The target is a tyrosine specific protein phosphatases domain-containing protein from Chloroflexota.

Target sequence: MRSLLFSGLTRLPYGLAGTVYRSPLPFSPLFDPRGRVLPAYERHGVDTVVVLNETEELQRLLGQDLLGHYRQLGYDVIHAPAPDFNVFQPEVLKLALKATLAAAEAGRTIAIHCHAGVGRTGILAACLAKTVFGISGEDAVAWLRQFIPEAVEGDLQYRFVLDFSWEAN

Starting binder sequence: NIVEALIELAKSNSEAASEELMRRLAEQGDRLTELFEGFTDDELNLLALRFERFKYGRDSLSPAEQRVLDEFIEVKARRFQ

The predicted pose of the binder on its target:
């Protein structure tokens, strides 16, 4: 178990032209009570945010329109909502993976988050690794857990990563 | 001791273990803050992951359970400035 979950941003070394980070949800009472994550986005030059929370989830947790706030601040937003502790609709995830990969190949600086930055974020990050590294789902999750030890929460999410396939084109 | 028992519950990523963890913490009353302050940074981060299950159901939590979340957030905020 590692304390990296509280450092704000965790770099995921895909070896692409752009930089990919994972973080917890900014302003989360549980994971970002001091509001440090968003200033860290600024310091690290994040320009693109991949948001995996459902819109209703963000309103309930934060009491604000975080997606609108991101856009007002000038971030490009890739929104791929999934239910907490669950998996994605396949087409939602495919589009998000294509957009995330394209942004990373274009040299963008990307932050990916859900609530904790562990479960749903782990699915997207592991599925991206499957394609970028040409590896199995098992190896992608093992690779990801070097940086996010609790990544991919439970058998449902794990099985989804193993079974999911997508084409970068 | 109580700290060790709570951490063993927190190691399980199951709804039943998280509910039992919350129940035991709600029983601690005035000792919650001191109890949480005795956890390591890693233990506090693990608890945050387990408490995530209660994020939508806060209004259905008892007052004692709500106090567990409130005290936890306060201790975590002080620890991880």
């Amino acid at each position: 178990m590692r304390s990296l979950l509280f450092s704000g941003l965790t770099r995921l070394p895909y070896g692409l032209a752009g930089t990919v980070y994972r973080s917890p949800l900014p302003f989360s009472p549980l994971f970002d009570p001091r509001g440090r994550v968003l200033p860290a986005y600024e310091r690290h030059g994040v320009d693109t945010v991949v948001v995996l929370n459902e819109t209703e989830e963000l309103q309930r947790l934060l009491g604000q329109d975080l997606l609108g706030h991101y856009r007002q601040l000038g971030y490009d937003v890739i929104h791929a909502p999934a239910p907490d502790f669950n998996v994605f609709q396949p087409e939602v995830l495919k589009l998000a993976l294509k957009a995330t990969l394209a942004a990373a190949e274009a040299g963008r600086t990307i932050a990916i988050h859900c609530h904790a930055g562990v479960g749903r974020t782990g699915i997207l990050a592991a599925c991206l690794a499957k394609t970028v590294f040409g590896i199995s789902g098992e190896d992608a999750v093992a690779w990801l857990r070097q940086f996010i030890p609790e990544a991919v929460e439970g058998d449902l999410q794990y099985r989804f990563v193993l079974d999911f396939s997508w084409e970068a084109n | 001791n109580i700290v060790e028992a709570l951490i063993e519950l927190a190691k399980s990523n199951s709804e039943a273990a998280s509910e039992e963890l919350m129940r035991r913490l709600a029983e601690q009353g005035d000792r919650l803050t001191e109890l949480f302050e005795g956890f390591t940074d890693d233990e506090l981060n693990l608890l945050a992951l387990r408490f995530e299950r209660f994020k939508y159901g806060r209004d259905s939590l008892s007052p004692a359970e709500q106090r567990v979340l409130d005290e936890f957030i306060e201790v975590k905020a002080r620890r991880f400035q």

All structures and binding outcomes here are computed predictions, not laboratory measurements.

## Design 1: p.Ala77Gln

Q: Binder Ala77, in helix 5, touches target Pro33 and makes a backbone hydrogen bond to target Arg34. Does p.Ala77Gln weaken predicted binding, as my colleague thinks?

A: No, predicted binding is comparable, and the starting binder remains the parent, the best design so far. Glutamine lies against both residues, but the loss of the hydrogen bond and of binder Lys55's salt bridges may offset that.

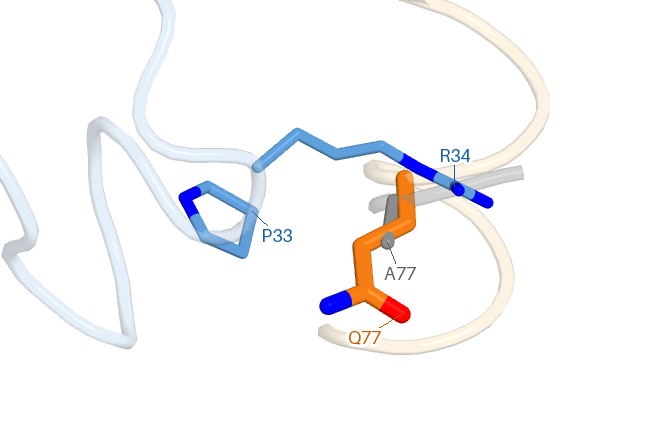
The p.Ala77Gln edit, with the old side chain gray, the new one orange, and target Pro33 and Arg34 blue. The close-ups each come from a single predicted structure, whose polar contacts are dashed; some don't hold up in repeat predictions, and the text doesn't count them.

## Design 2: p.Ala77Ser

Q: The edit p.Ala77Ser adds a hydroxyl at the same spot beside target Pro33 and Arg34. Is predicted binding lost?

A: No, it is predicted to be preserved, and the parent stays. Serine only grazes those residues, suggesting that alanine's contacts contribute little.

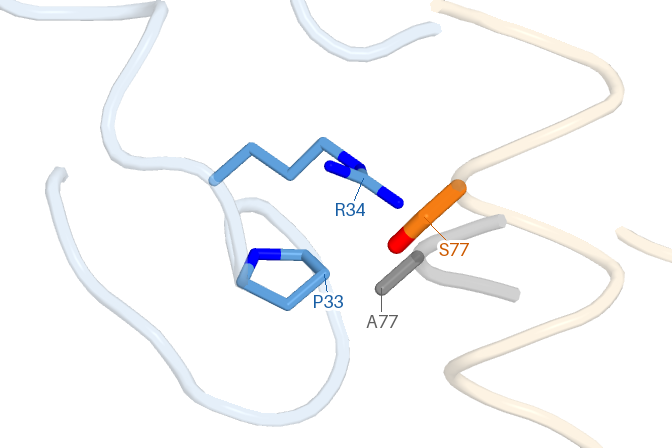
The p.Ala77Ser edit beside target Pro33 and Arg34.

## Design 3: p.Asp42Trp

Q: Binder Asp42, in helix 4, hydrogen bonds to the backbone of target Ser3. Gain, loss or no change from p.Asp42Trp?

A: A large predicted loss, so the edit is dropped. The variant cannot be placed reliably on the target. A bulky ring may not suit this small polar site, but that is conjecture.

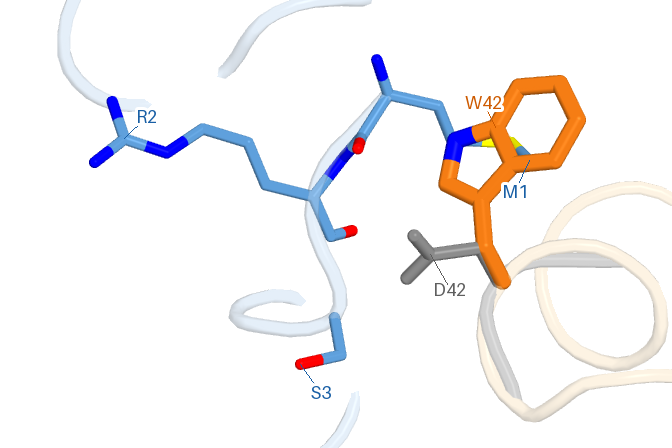
The p.Asp42Trp variant laid onto the parent's pose, near target Met1, Arg2 and Ser3.

## Design 4: p.Glu52Val

Q: Binder Glu52, in helix 4, touches target Phe31, Phe85 and His115, hydrogen bonds to that histidine, and sits near the target's acidic Asp84 and Glu153. Does p.Glu52Val enhance predicted affinity?

A: No, modelled affinity is comparable, and Glu52 stays. Valine touches the same rings plus target Leu30. Relief from charge repulsion may balance the lost hydrogen bond.

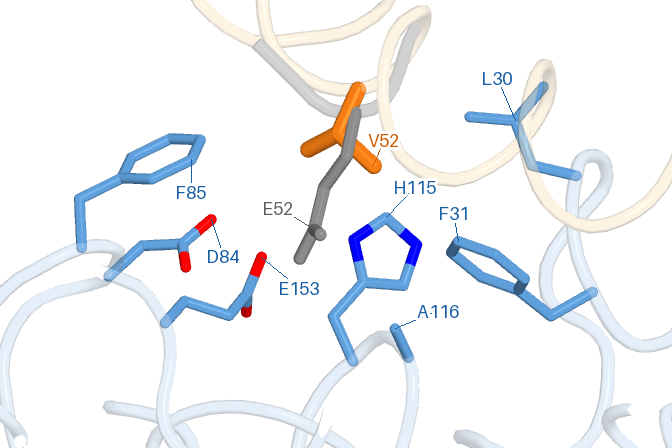
The p.Glu52Val edit among target Leu30, Phe31, Asp84, Phe85, His115 and Glu153.

## Design 5: p.Lys76Ile

Q: Binder Lys76, in helix 5, hydrogen bonds to the backbone of target Leu30. My colleague expects p.Lys76Ile to bind more poorly than the parent. What is your opinion?

A: It is predicted to bind more strongly, and becomes the parent. Isoleucine settles against target Phe6 and Pro33. Covering these nonpolar rings probably outweighs losing the hydrogen bond and binder Lys55's salt bridges.

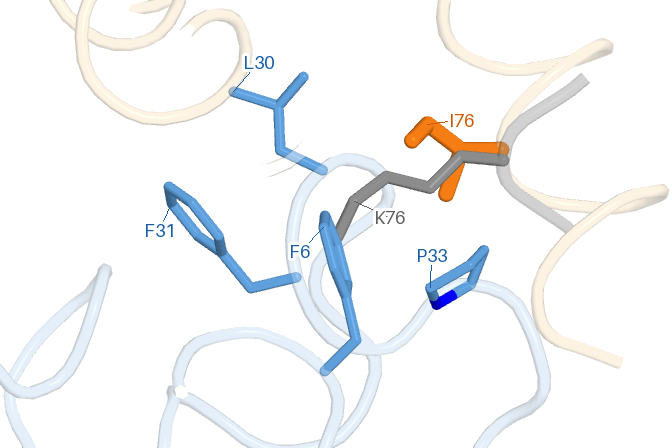
The p.Lys76Ile edit with target Phe6, Leu30, Phe31 and Pro33.

## Design 6: p.Arg53Trp and p.Tyr56Val

Q: In helix 4, binder Arg53 touches target Phe85, while binder Tyr56 touches target Leu61 and His115 and makes a backbone hydrogen bond to target Arg60. Is predicted binding lost with p.Arg53Trp plus p.Tyr56Val?

A: No, it is preserved in the prediction, and neither edit is kept. Tryptophan still meets Phe85, while valine only brushes Arg60. Binder Asn13 gains a hydrogen bond to target Glu153 as binder Glu52 loses its bond to His115. These changes may cancel, though the edits' effects cannot be separated.

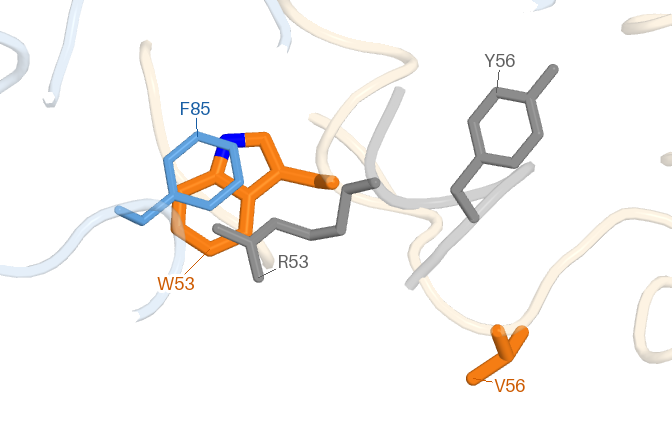
The p.Arg53Trp and p.Tyr56Val edits with target Phe85, the parent laid onto the new pose.

## Design 7: p.Glu52Val and p.Arg53Glu

Q: Binder Glu52 contacts target Phe31, Phe85 and His115, and binder Arg53 shares Phe85. Gain, loss or no change from p.Glu52Val with p.Arg53Glu?

A: A large computed loss, and both are discarded. No trustworthy bound arrangement emerges. Valine alone is tolerated in the earlier parent, so suspicion falls on the combination or on Glu53, whose charge target Asp84 might repel.

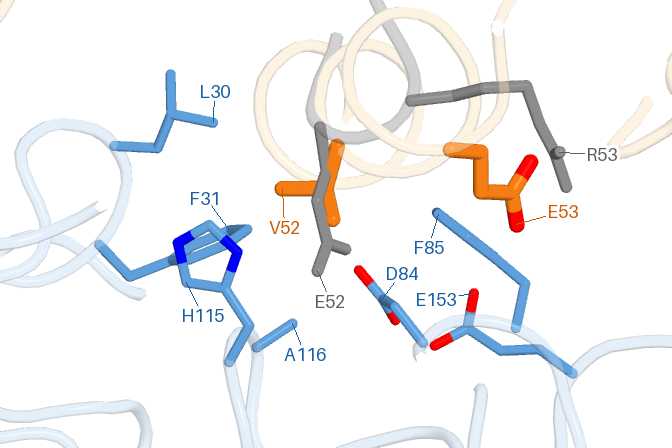
The p.Glu52Val and p.Arg53Glu edits with target Phe31, Asp84, Phe85, His115 and Glu153.

## Design 8: p.Asn45Gly and p.Phe80Gln

Q: Binder Asn45, in helix 4, hydrogen bonds to target Ser3 and touches Leu5 and Phe6 nearby. Binder Phe80, in helix 5, also meets Phe6. Do p.Asn45Gly and p.Phe80Gln together enhance predicted affinity?

A: Yes, predicted affinity is enhanced, and both enter the parent. Glycine hardly reaches Ser3 and Leu5. Gln80 hydrogen bonds to the Leu5 backbone, rests against target Pro33 and Arg34, and makes a backbone hydrogen bond to target Arg36. These polar links may help, but neither edit is tested alone.

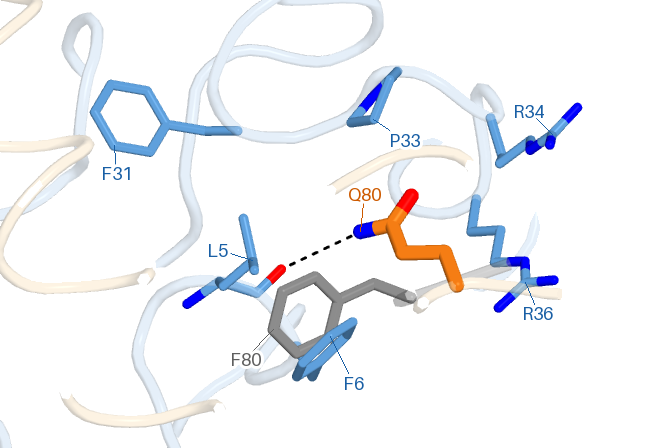
The p.Phe80Gln edit among target Leu5, Phe6, Pro33, Arg34 and Arg36.

## Design 9: p.Leu46Val

Q: Binder Leu46, in helix 4, just skims target Glu150. Is my colleague right that p.Leu46Val lowers predicted binding?

A: Yes, predicted binding is weaker, so leucine stays. Valine makes no lasting target contact. So small a contact change hardly explains the result; valine's lower helix propensity may matter.

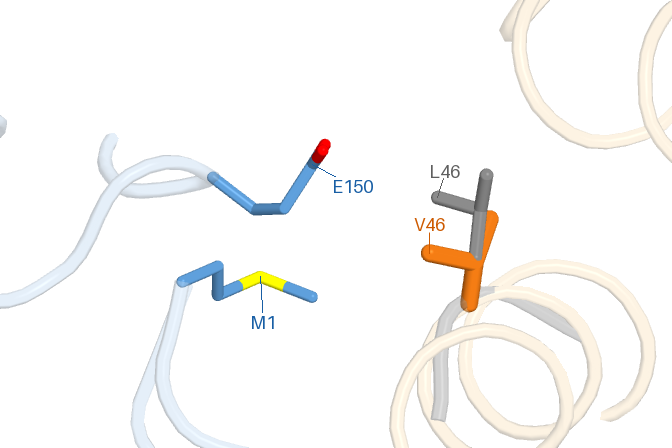
The p.Leu46Val edit with target Met1 and Glu150.

## Design 10: p.Arg53His

Q: Binder Arg53 lies against target Phe85. Is predicted binding lost with p.Arg53His?

A: Yes, modelled binding declines, and arginine stays. Histidine still touches Phe85, but the salt bridge from binder Arg50 to target Glu150 disappears, a possible cause. Size may also count, since the larger tryptophan is tolerated in design 6.

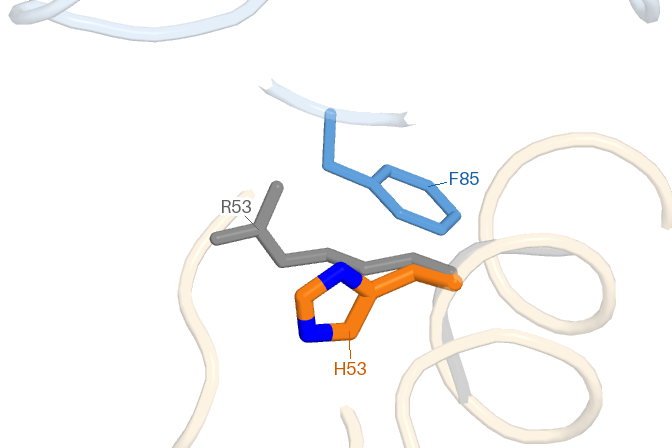
The p.Arg53His edit beside target Phe85.

## Design 11: p.Glu52Phe

Q: Binder Glu52 sits against target Phe31 and Phe85 and hydrogen bonds to target His115. Gain, loss or no change from p.Glu52Phe?

A: A predicted loss, leaving the parent unchanged. Phenylalanine keeps those neighbours and adds target Leu30 and Asp84, but gives up the hydrogen bond. Valine loses that bond without penalty, so the ring's bulk is the likelier problem.

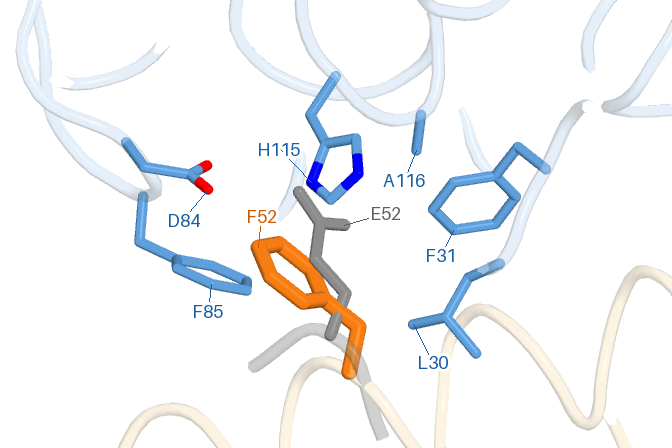
The p.Glu52Phe edit among target Leu30, Phe31, Asp84, Phe85 and His115.

## Design 12: p.Lys55Gln

Q: In the current parent, binder Lys55 of helix 4 has no persistent contact with the target. Does p.Lys55Gln enhance predicted affinity?

A: Yes, computed affinity is enhanced, and the edit is carried forward. Glutamine touches target Leu30, and binder Tyr56 gains hydrogen bonds to target Glu57, Asp84 and His115. That network plausibly outweighs losing the salt bridge from binder Arg50 to target Glu150.

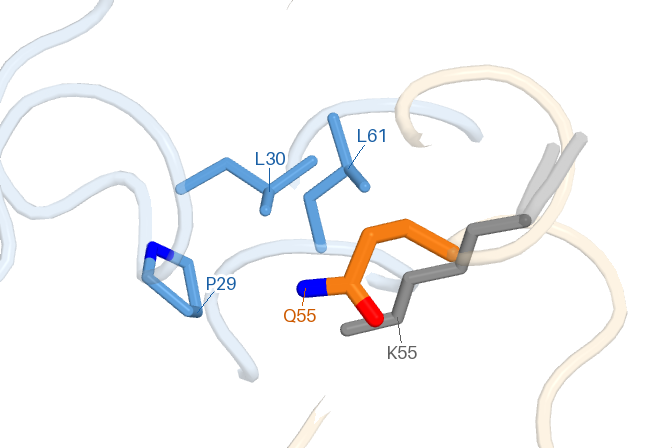
The p.Lys55Gln edit with target Pro29, Leu30 and Leu61, the parent laid onto the new pose.

## Design 13: p.Ala48Val

Q: Binder Ala48, in helix 4, rests against target Phe6 and Phe31. My colleague expects poorer binding from p.Ala48Val. Do you agree?

A: Yes, predicted binding is far weaker, and alanine stays. Valine touches target Leu30 and Phe31 but loses Phe6. Binder Asp41 and Phe51 also lose their packing with target Met1 and Leu30, respectively. The branched side chain probably disturbs a close fit.

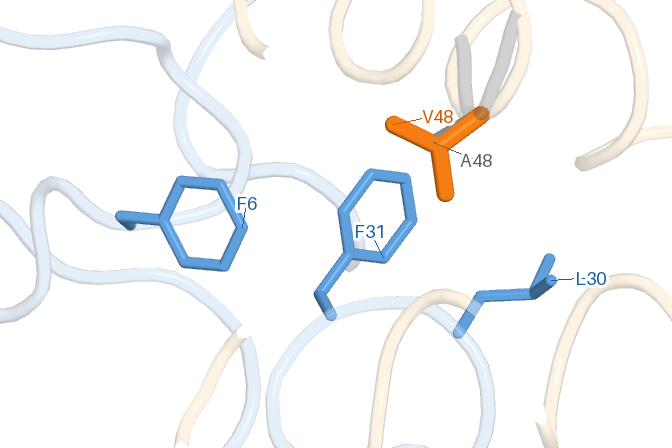
The p.Ala48Val edit with target Phe6, Leu30 and Phe31.

## Design 14: p.Ile73Val

Q: Binder Ile73, in helix 5, touches target Pro29 and Leu30. Is predicted binding lost with p.Ile73Val?

A: No, it is expected to hold, and the parent stays. The shorter valine reaches only Pro29, suggesting that this position's contact with Leu30 is dispensable.

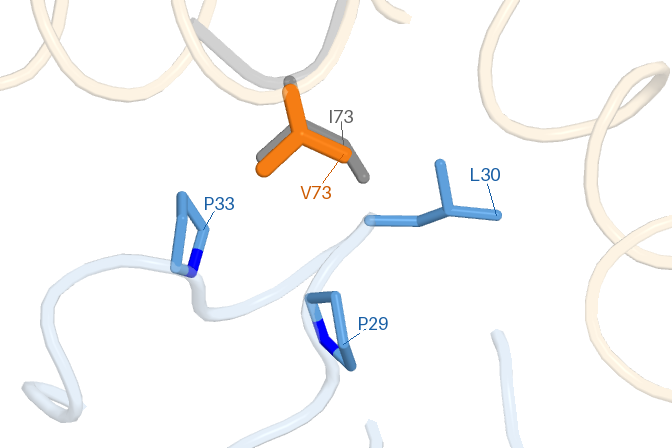
The p.Ile73Val edit with target Pro29, Leu30 and Pro33.

## Design 15: p.Ala77Lys

Q: Binder Ala77 still touches target Pro33 and hydrogen bonds through its backbone to target Arg34. Gain, loss or no change from p.Ala77Lys?

A: A predicted gain, and the edit is kept. Lysine lies along both residues while retaining the hydrogen bond. Neither glutamine nor serine manages that combination, which may explain the gain, although their parent is different.

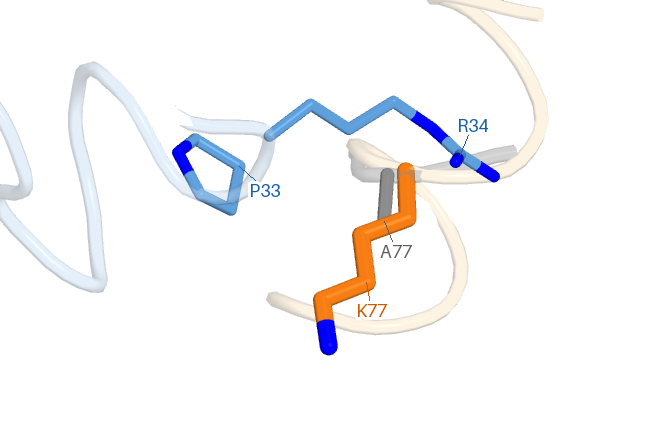
The p.Ala77Lys edit beside target Pro33 and Arg34.

## What the predictions favor

The best design carries p.Asn45Gly, p.Lys55Gln, p.Lys76Ile, p.Ala77Lys and p.Phe80Gln. It is predicted to bind far better than the starting binder, with a confidently modelled interface.

Final binder sequence: NIVEALIELAKSNSEAASEELMRRLAEQGDRLTELFEGFTDDELGLLALRFERFQYGRDSLSPAEQRVLDEFIEVIKRRQQ

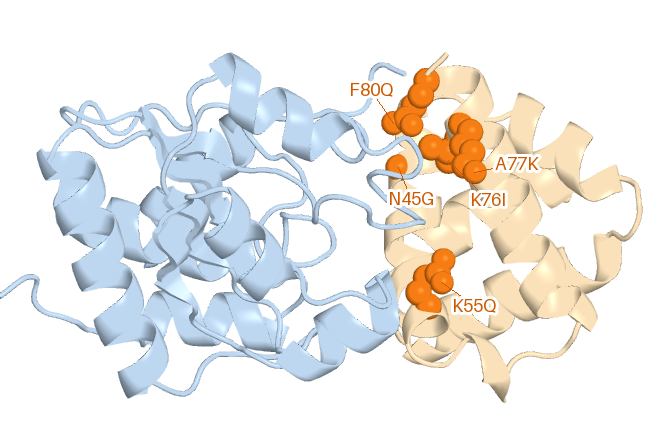
The final complex, with the target pale blue, the binder pale orange, and side chains that differ from the start as orange spheres.

The predictions favor two binder helices covering the target's nonpolar loop residues, chiefly Phe6, Leu30, Phe31, Pro33 and Phe85. On binder helix 4, they favor a small alanine at 48, glutamate or valine at 52, a long side chain such as arginine at 53, and neutral glutamine at 55 beside a hydrogen-bonding Tyr56. Binder Leu49, Phe51 and Phe72 add nonpolar contacts, though none is tested by an edit.

On binder helix 5, they favor hydrophobic isoleucine at 76 and lysine at 77, with either isoleucine or valine at 73. Polar glutamine at 80 is favored together with glycine at 45.

The predictions argue against bulky rings at binder positions 42 and 52, valine at 46 and especially 48, histidine at 53, and glutamate at 53 paired with valine at 52.